# Nanobody variants against a Bacillus group-specific protein

Target, a group-specific protein from Bacillus: MEHLEKVNRPQNLDEFIQQRCIVAIDKKIEAQLFYKACMKAFGLTKVSFIGTRTFYKNLKNMGLVLKKSNNNKIYIFGLTLK

Starting nanobody (VHH), numbered sequentially along the chain: QVQLVESGGGLVQAGGSLRLSCAASGFTSSSSMSYWYRQAPGKEREWVAAIYRTGSLARYADSVKGRFTISRDNAKNTVYLQMNSLKPEDTAVYYCNVTEFLDIDRRDSYWGQGTQVTVSA

The predicted pose of the binder on its target:
Amino acid sequence: MEHLEKVNRPQNLDEFIQQRCIVAIDKKIEAQLFYKACMKAFGLTKVSFIGTRTFYKNLKNMGLVLKKSNNNKIYIFGLTLK
Amino acid sequence: QVQLVESGGGLVQAGGSLRLSCAASGFTSSSSMSYWYRQAPGKEREWVAAIYRTGSLARYADSVKGRFTISRDNAKNTVYLQMNSLKPEDTAVYYCNVTEFLDIDRRDSYWGQGTQVTVSA
């Protein structure tokens, strides 16, 4: 019946990382930008109660490396968005 | 001094399986990630899989998804690559990498010497 490619919207952080991220040693992304992209991909209600502090803690708990730069921006290492 | 030793390569028929190991010594950093790369003759080295230090998050190149599984044994400080349903195009030298992210522009990246995987038709 359906002729369109099935739209795979990620339902959680693990799926977002699997579907929308590129893994490479030399890549990094600002954590705030990553947060915004992830929230946009989930829509307004999936994790809408989670602020950046909890979100960054969840990323660290998954084993992602987060470090603060000299301008107080936080970066996630080893990956970026597609 | 960080040292990485790959093992488990060899010759296998198409459709077969191999398990690669990467034993690491000399580091304890919580800011590291582990990777498998491979390089076929005449081609550039390509990423195969990654596993993050904690949790169970793993990532795979599209060409190996569903066939390869990366895992780790923290007690042995060893990362594994289980390779199933092997194809001739998987023939390559497989390299383990551990990268420690020290600062926004500083990282230390460690490579093993590689282990040959040959898949015959």

Every structure and binding outcome described here was predicted by computation rather than measured.

## Contacts with target Ile25 and Gly63

The T99M variant scored below the starting design, which remained the baseline. Thr99, in the nanobody's CDR3, had rested against Ile25 in a target loop. With methionine there, the complex could not be modelled reliably, so no new contacts could be assigned. The longer side chain may have been hard to accommodate in a space suited to compact threonine.

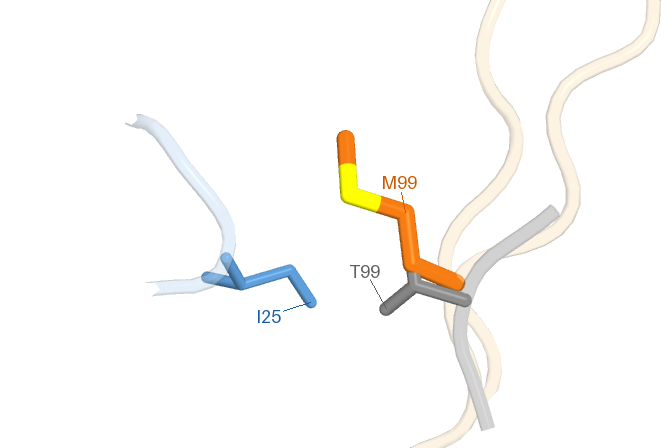
T99M beside target Ile25, with the old side chain in gray, the new one in orange and the target in blue. Each close-up shows one of several predicted models, with close polar atoms joined by dashes; some don't hold up in repeat predictions, and the text doesn't count them.

Y52E, in CDR2, was predicted to leave binding essentially unchanged and was not retained. The tyrosine had lain against target Gly63 and Leu64, whereas glutamate reached only Gly63. Since an aromatic ring could be exchanged for a charged group without evident cost, this contact with Leu64 appeared to contribute little.

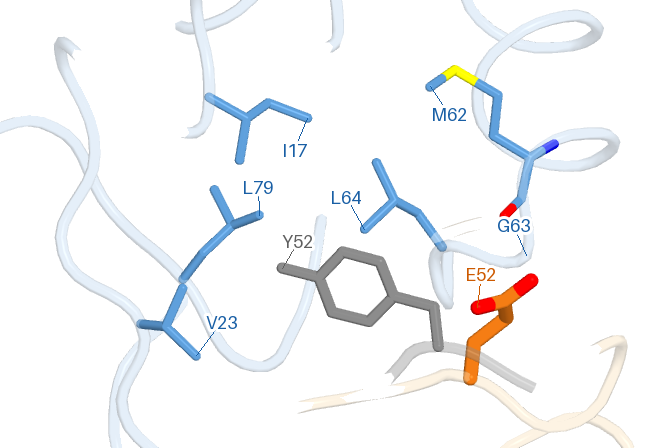
Y52E with the surrounding target residues, including Val23, Met62, Gly63 and Leu64.

The neighbouring mutation R53S also scored level with the baseline and was set aside. Arg53 had only grazed target Gly63, and serine made no lasting contact, so there was little to lose. Elsewhere in the nanobody, Met33 settled against target Gly78 and Ser56 formed a hydrogen bond to the backbone of target Met62, while Tyr35 lost touch with target Val23.

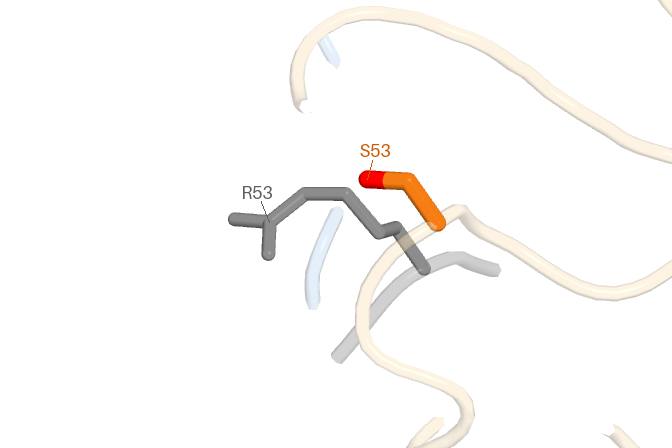
R53S, with no target residue near enough to be drawn.

## The target surface around Val65, Phe77 and Ile25

M33Y, in CDR1, was predicted to strengthen binding greatly and became the baseline. Met33 had made only glancing contact with target Val65, Phe77 and Gly78. Tyrosine packed against these residues and Leu64, and formed hydrogen bonds to the backbone of Val65 and Phe77. Its rigid ring probably filled this largely nonpolar patch better than flexible methionine, while its hydroxyl could satisfy the polar main-chain groups there.

CDR2 engaged more closely too. Nanobody Arg53 now lay against target Gly63, bonded to it backbone to backbone, and formed a hydrogen bond to the main chain of target Lys60. These gains apparently outweighed the loss of contact between nanobody Tyr35 and target Val23, and between nanobody Trp111 and target Ile25.

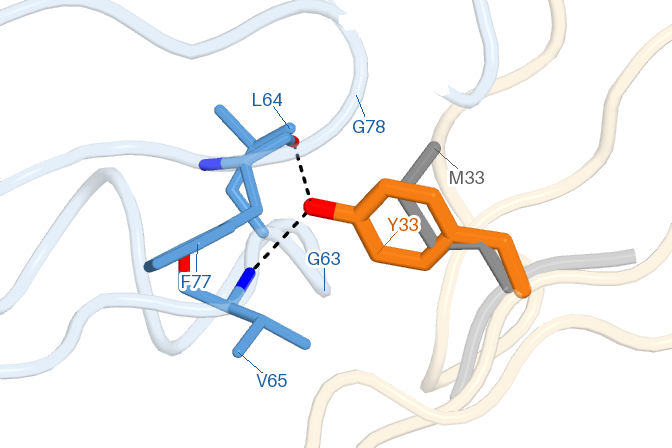
M33Y among target Gly63, Leu64, Val65, Phe77 and Gly78.

On this background, the CDR3 mutation R107N performed like the baseline in silico and was not kept. Arginine had rested against target Asp26, while the shorter asparagine merely brushed target Ile25 and Phe77. Nanobody Tyr35 regained its contact with target Val23. Although Arg107 and Asp26 carry opposite charges, they had not formed a salt bridge in the model, and their contact seemed dispensable.

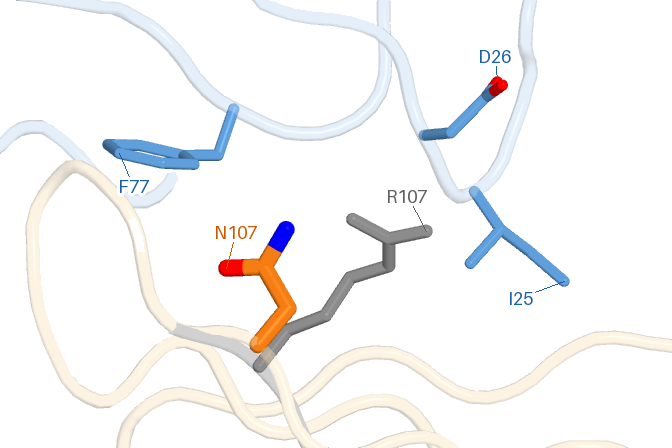
R107N near target Ile25, Asp26 and Phe77.

The S109L variant, also in CDR3, scored far below the baseline and was discarded. Both serine and leucine made only marginal contact with target Ile25, so the local contacts did not explain the drop. The differences lay farther away: nanobody Ser31 left target Val65, Ala58 lost its backbone hydrogen bond to target Gln18, and Arg59 exchanged a hydrogen bond to the backbone of target Ile17 for a salt bridge with target Asp14. The bulkier residue may have altered the conformation of CDR3 and thereby the seating of the whole nanobody.

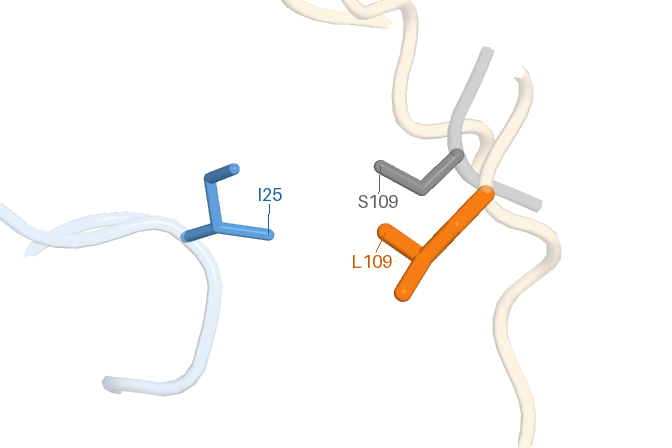
S109L beside target Ile25.

R53D/L57M/N97V underperformed the baseline by a wide margin in silico, and none of its mutations was carried forward. In CDR2, Asp53 still touched target Gly63 but lacked the hydrogen bonds that arginine had made to the main chain of Lys60 and Gly63. Met57 kept leucine's contacts with target Ile17, Met62 and Leu64. In CDR3, Val97 packed against target Ile25, which asparagine had only skimmed.

Nanobody Tyr37 gained a hydrogen bond to the backbone of target Ile25, and Arg59 formed a salt bridge with target Asp14. However, Thr54 lost its hold on target Met62 and Gly63, and Ala58 lost its bond to target Gln18. Loosening of the CDR2 hydrogen-bond network was a plausible cause, but no single mutation could be blamed. As with S109L, the salt bridge to Asp14 did not make up for what was lost.

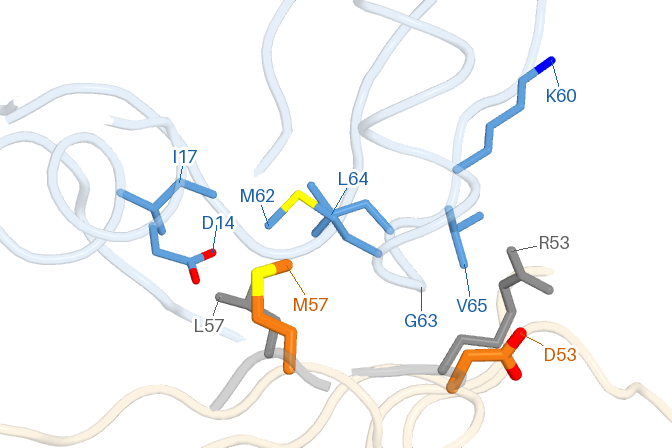
R53D and L57M with nearby target residues, including Ile17, Lys60, Met62, Gly63 and Leu64.

Y33W was predicted to weaken binding severely, and tyrosine was retained. Tyr33 had combined packing across target Leu64, Val65, Phe77 and Gly78 with hydrogen bonds to the target backbone, whereas the tryptophan variant gave no dependable binding geometry. The indole is wider and lacks the hydroxyl, so it probably could not reproduce that fit. Taken with the methionine result, this suggested that the site favored tyrosine's particular shape and polar tip over hydrophobic bulk alone.

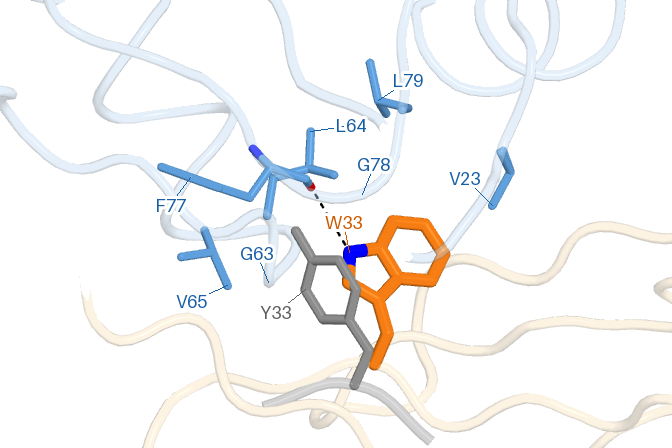
Y33W with target residues including Val23, Leu64, Val65, Phe77 and Gly78.

F101Y, in CDR3, scored above the baseline and was carried forward alongside M33Y. Phenylalanine had packed against target Val65 and Phe77. Tyrosine kept Phe77, traded Val65 for Ile25 and formed a hydrogen bond to the Ile25 backbone, while nanobody Trp111 recovered its own contact with that target residue. The added hydroxyl likely tethered the ring to an accessible main-chain group without sacrificing aromatic packing, much as at position 33.

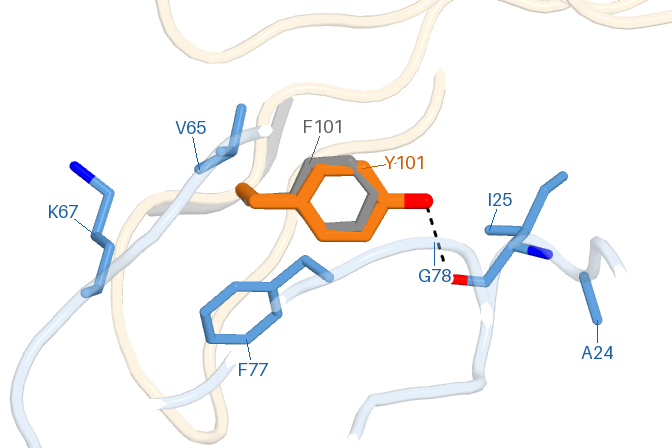
F101Y among target residues including Ala24, Ile25, Val65 and Phe77.

## The edges of the interface

The A58T/L102I/D103S variant outperformed the baseline in silico, and all three mutations were adopted. The contacts changed too little to explain the gain. In CDR2, Thr58 kept alanine's hydrogen bond to target Gln18, which used the nanobody backbone and so needed no particular side chain. In CDR3, Ile102 just reached target Lys67, as leucine had, and Ser103 kept aspartate's faint contact with target Phe77 but not that with Lys67. Altered loop preferences or the removal of a negative charge may have helped, but the mutations were not tested separately.

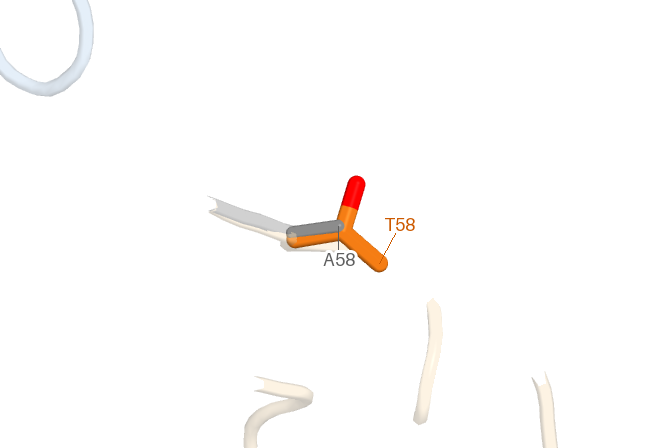
A58T, with no target residue close enough to appear.

I104V made no appreciable difference to predicted binding, so isoleucine stayed. This CDR3 residue had sat against target Lys28, Ser69 and Tyr75. Valine preserved those contacts and also met target Phe77. Both side chains are nonpolar and β-branched, and the site appeared indifferent to the extra carbon of isoleucine.

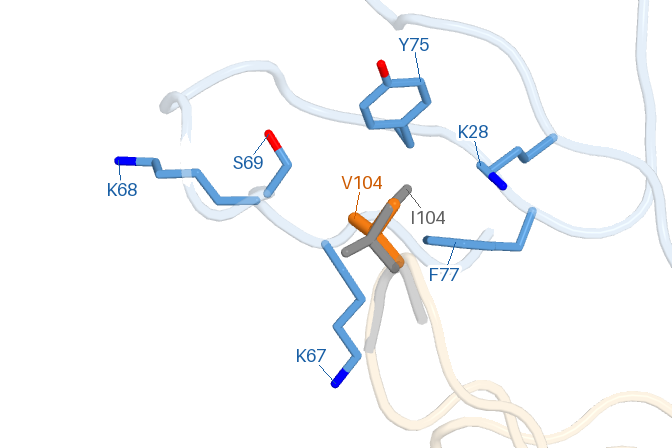
I104V near target residues including Lys28, Ser69, Tyr75 and Phe77.

R53T/S56R/R107S scored about the same as the baseline and did not replace it. Thr53 lost arginine's hydrogen bond to the backbone of target Lys60, but kept the packing and main-chain pairing with Gly63 and added a further hydrogen bond to that residue's backbone. Arg56 bonded to the backbone of target Asn61, where serine had bonded to that of Met62. Ser107 gave up the contact with target Asp26, and nanobody Tyr101 no longer packed against target Ile25. The CDR2 hydrogen bonds seemed to have been rearranged without net cost, although opposing effects among the mutations could not be excluded.

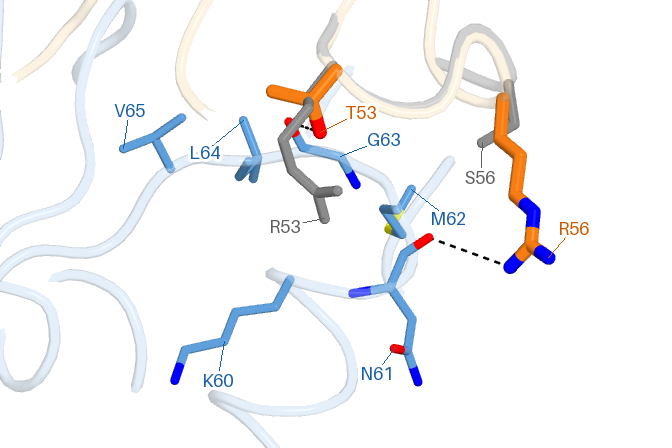
R53T and S56R along the target segment from Lys60 to Val65.

With S34G, in CDR1, predicted binding was again much the same, and serine was kept. Neither residue contacted the target persistently. Contact with target Val65 passed from nanobody Ser31 to Arg53, suggesting that the flexibility of glycine allowed only a minor readjustment beside Tyr33.

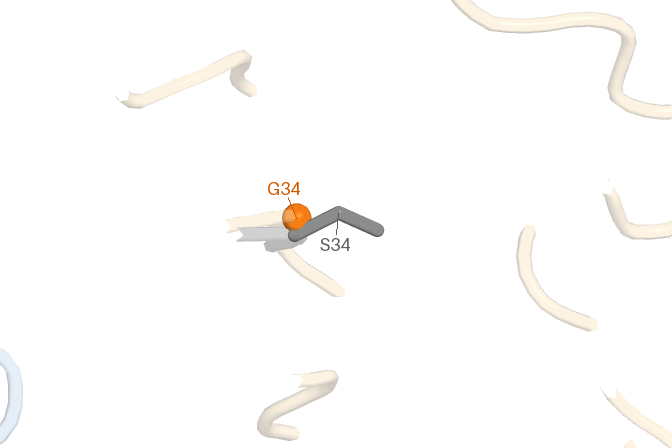
S34G, with no target residue within drawing distance.

## CDR2 against the target Gly63–Leu64 loop

R53T on its own matched the baseline in silico and was not adopted. Threonine again replaced the hydrogen bond to the backbone of target Lys60 with one to the backbone of Gly63, while preserving the packing and main-chain pairing there. Nanobody Ser31 lost contact with target Val65. Together with the earlier serine variant, this indicated that arginine's length and positive charge were not required at position 53.

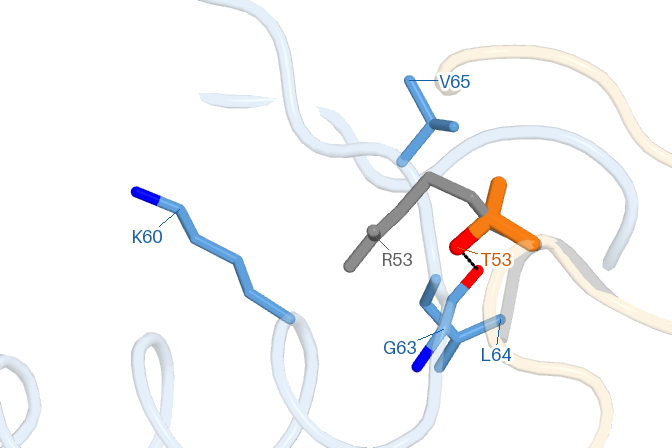
R53T beside target Lys60, Gly63, Leu64 and Val65.

R53Y/T99D/S103T scored far below the baseline, which was left unchanged. Previously, nanobody Arg53 had bonded to the backbone of target Lys60 and Gly63, Thr99 had packed against target Ile25, and Ser103 had lightly touched target Phe77. The variant yielded no trustworthy arrangement of the complex to compare with these contacts. A carboxylate beside nonpolar Ile25 could have been costly, and T99M had already suggested that position 99 was sensitive, but the other two mutations may also have contributed.

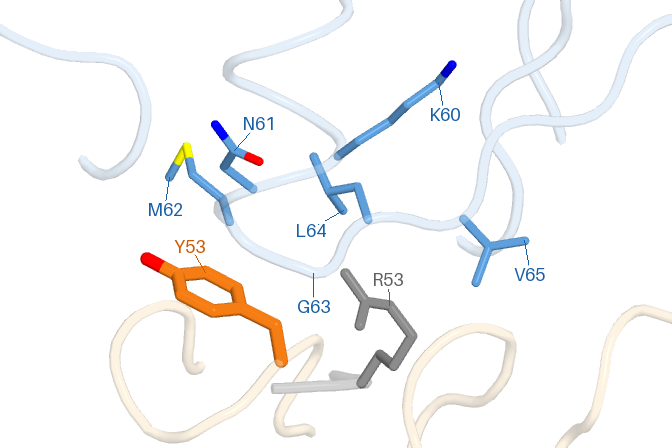
R53Y with the target segment from Lys60 to Val65.

Y52F was predicted neither to strengthen nor to weaken binding, and tyrosine remained. Phenylalanine kept the contact with target Leu64 and exchanged Gly63 for Val23, while nanobody Tyr35 lost its contact with that same valine. With glutamate also tolerated on the starting background, neither the hydroxyl nor the ring appeared essential at position 52.

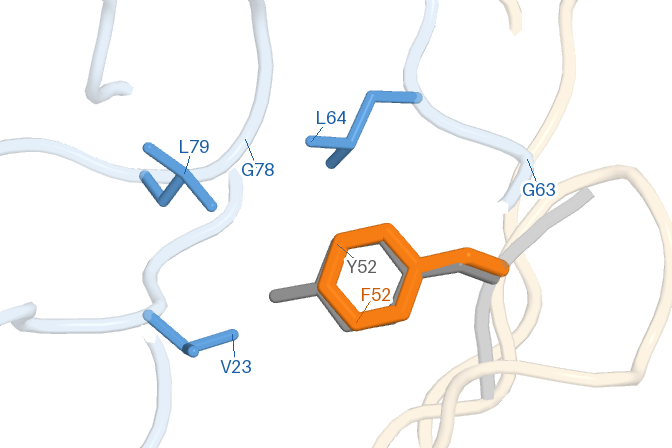
Y52F near target residues including Val23, Gly63 and Leu64.

## The interface as a whole

The best design carried M33Y/A58T/F101Y/L102I/D103S. It scored far above the starting nanobody, and its interface was predicted with confidence.

Final sequence: QVQLVESGGGLVQAGGSLRLSCAASGFTSSSSYSYWYRQAPGKEREWVAAIYRTGSLTRYADSVKGRFTISRDNAKNTVYLQMNSLKPEDTAVYYCNVTEYISIDRRDSYWGQGTQVTVSA

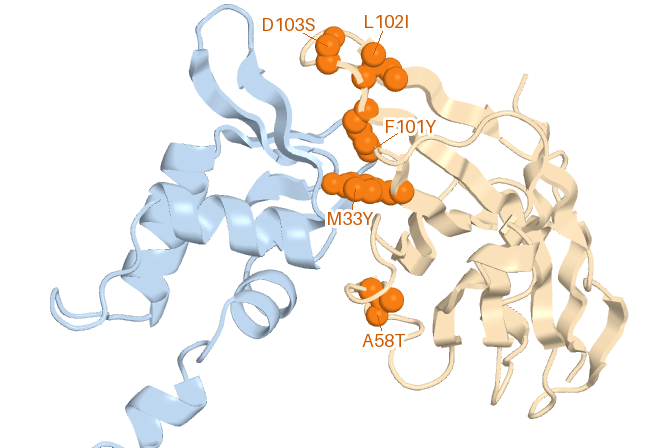
The final complex, with the target in pale blue, the nanobody in pale orange and the side chains that differ from the start as orange spheres.

The predictions favored a binder that covered the target's nonpolar surface while hydrogen bonding to the backbone alongside it. The clearest preference was for tyrosine at nanobody position 33, against target Leu64, Val65, Phe77 and Gly78. Tyrosine was also favored at position 101, between target Ile25 and Phe77. Compact threonine was preferred to methionine at position 99, which covered target Ile25 together with nanobody Tyr35, Tyr37, Asn97 and Trp111.

In the favored models, nanobody Arg53, Thr54 and Ser56 bonded to the backbone of the target's Lys60–Gly63 segment, while Thr58 and Arg59 held the region around target Gln18. Arginine or threonine served at position 53, and isoleucine or valine at position 104. Positions 34, 52 and 107 tolerated the mutations tried, and Thr58, Ile102 and Ser103 were favored only as a set.

The predictions argued against tryptophan at position 33, methionine at 99 and leucine at 109. They also disfavored the combinations R53D/L57M/N97V and R53Y/T99D/S103T, and gave no support for trading the CDR2 hydrogen bonds for a salt bridge to target Asp14.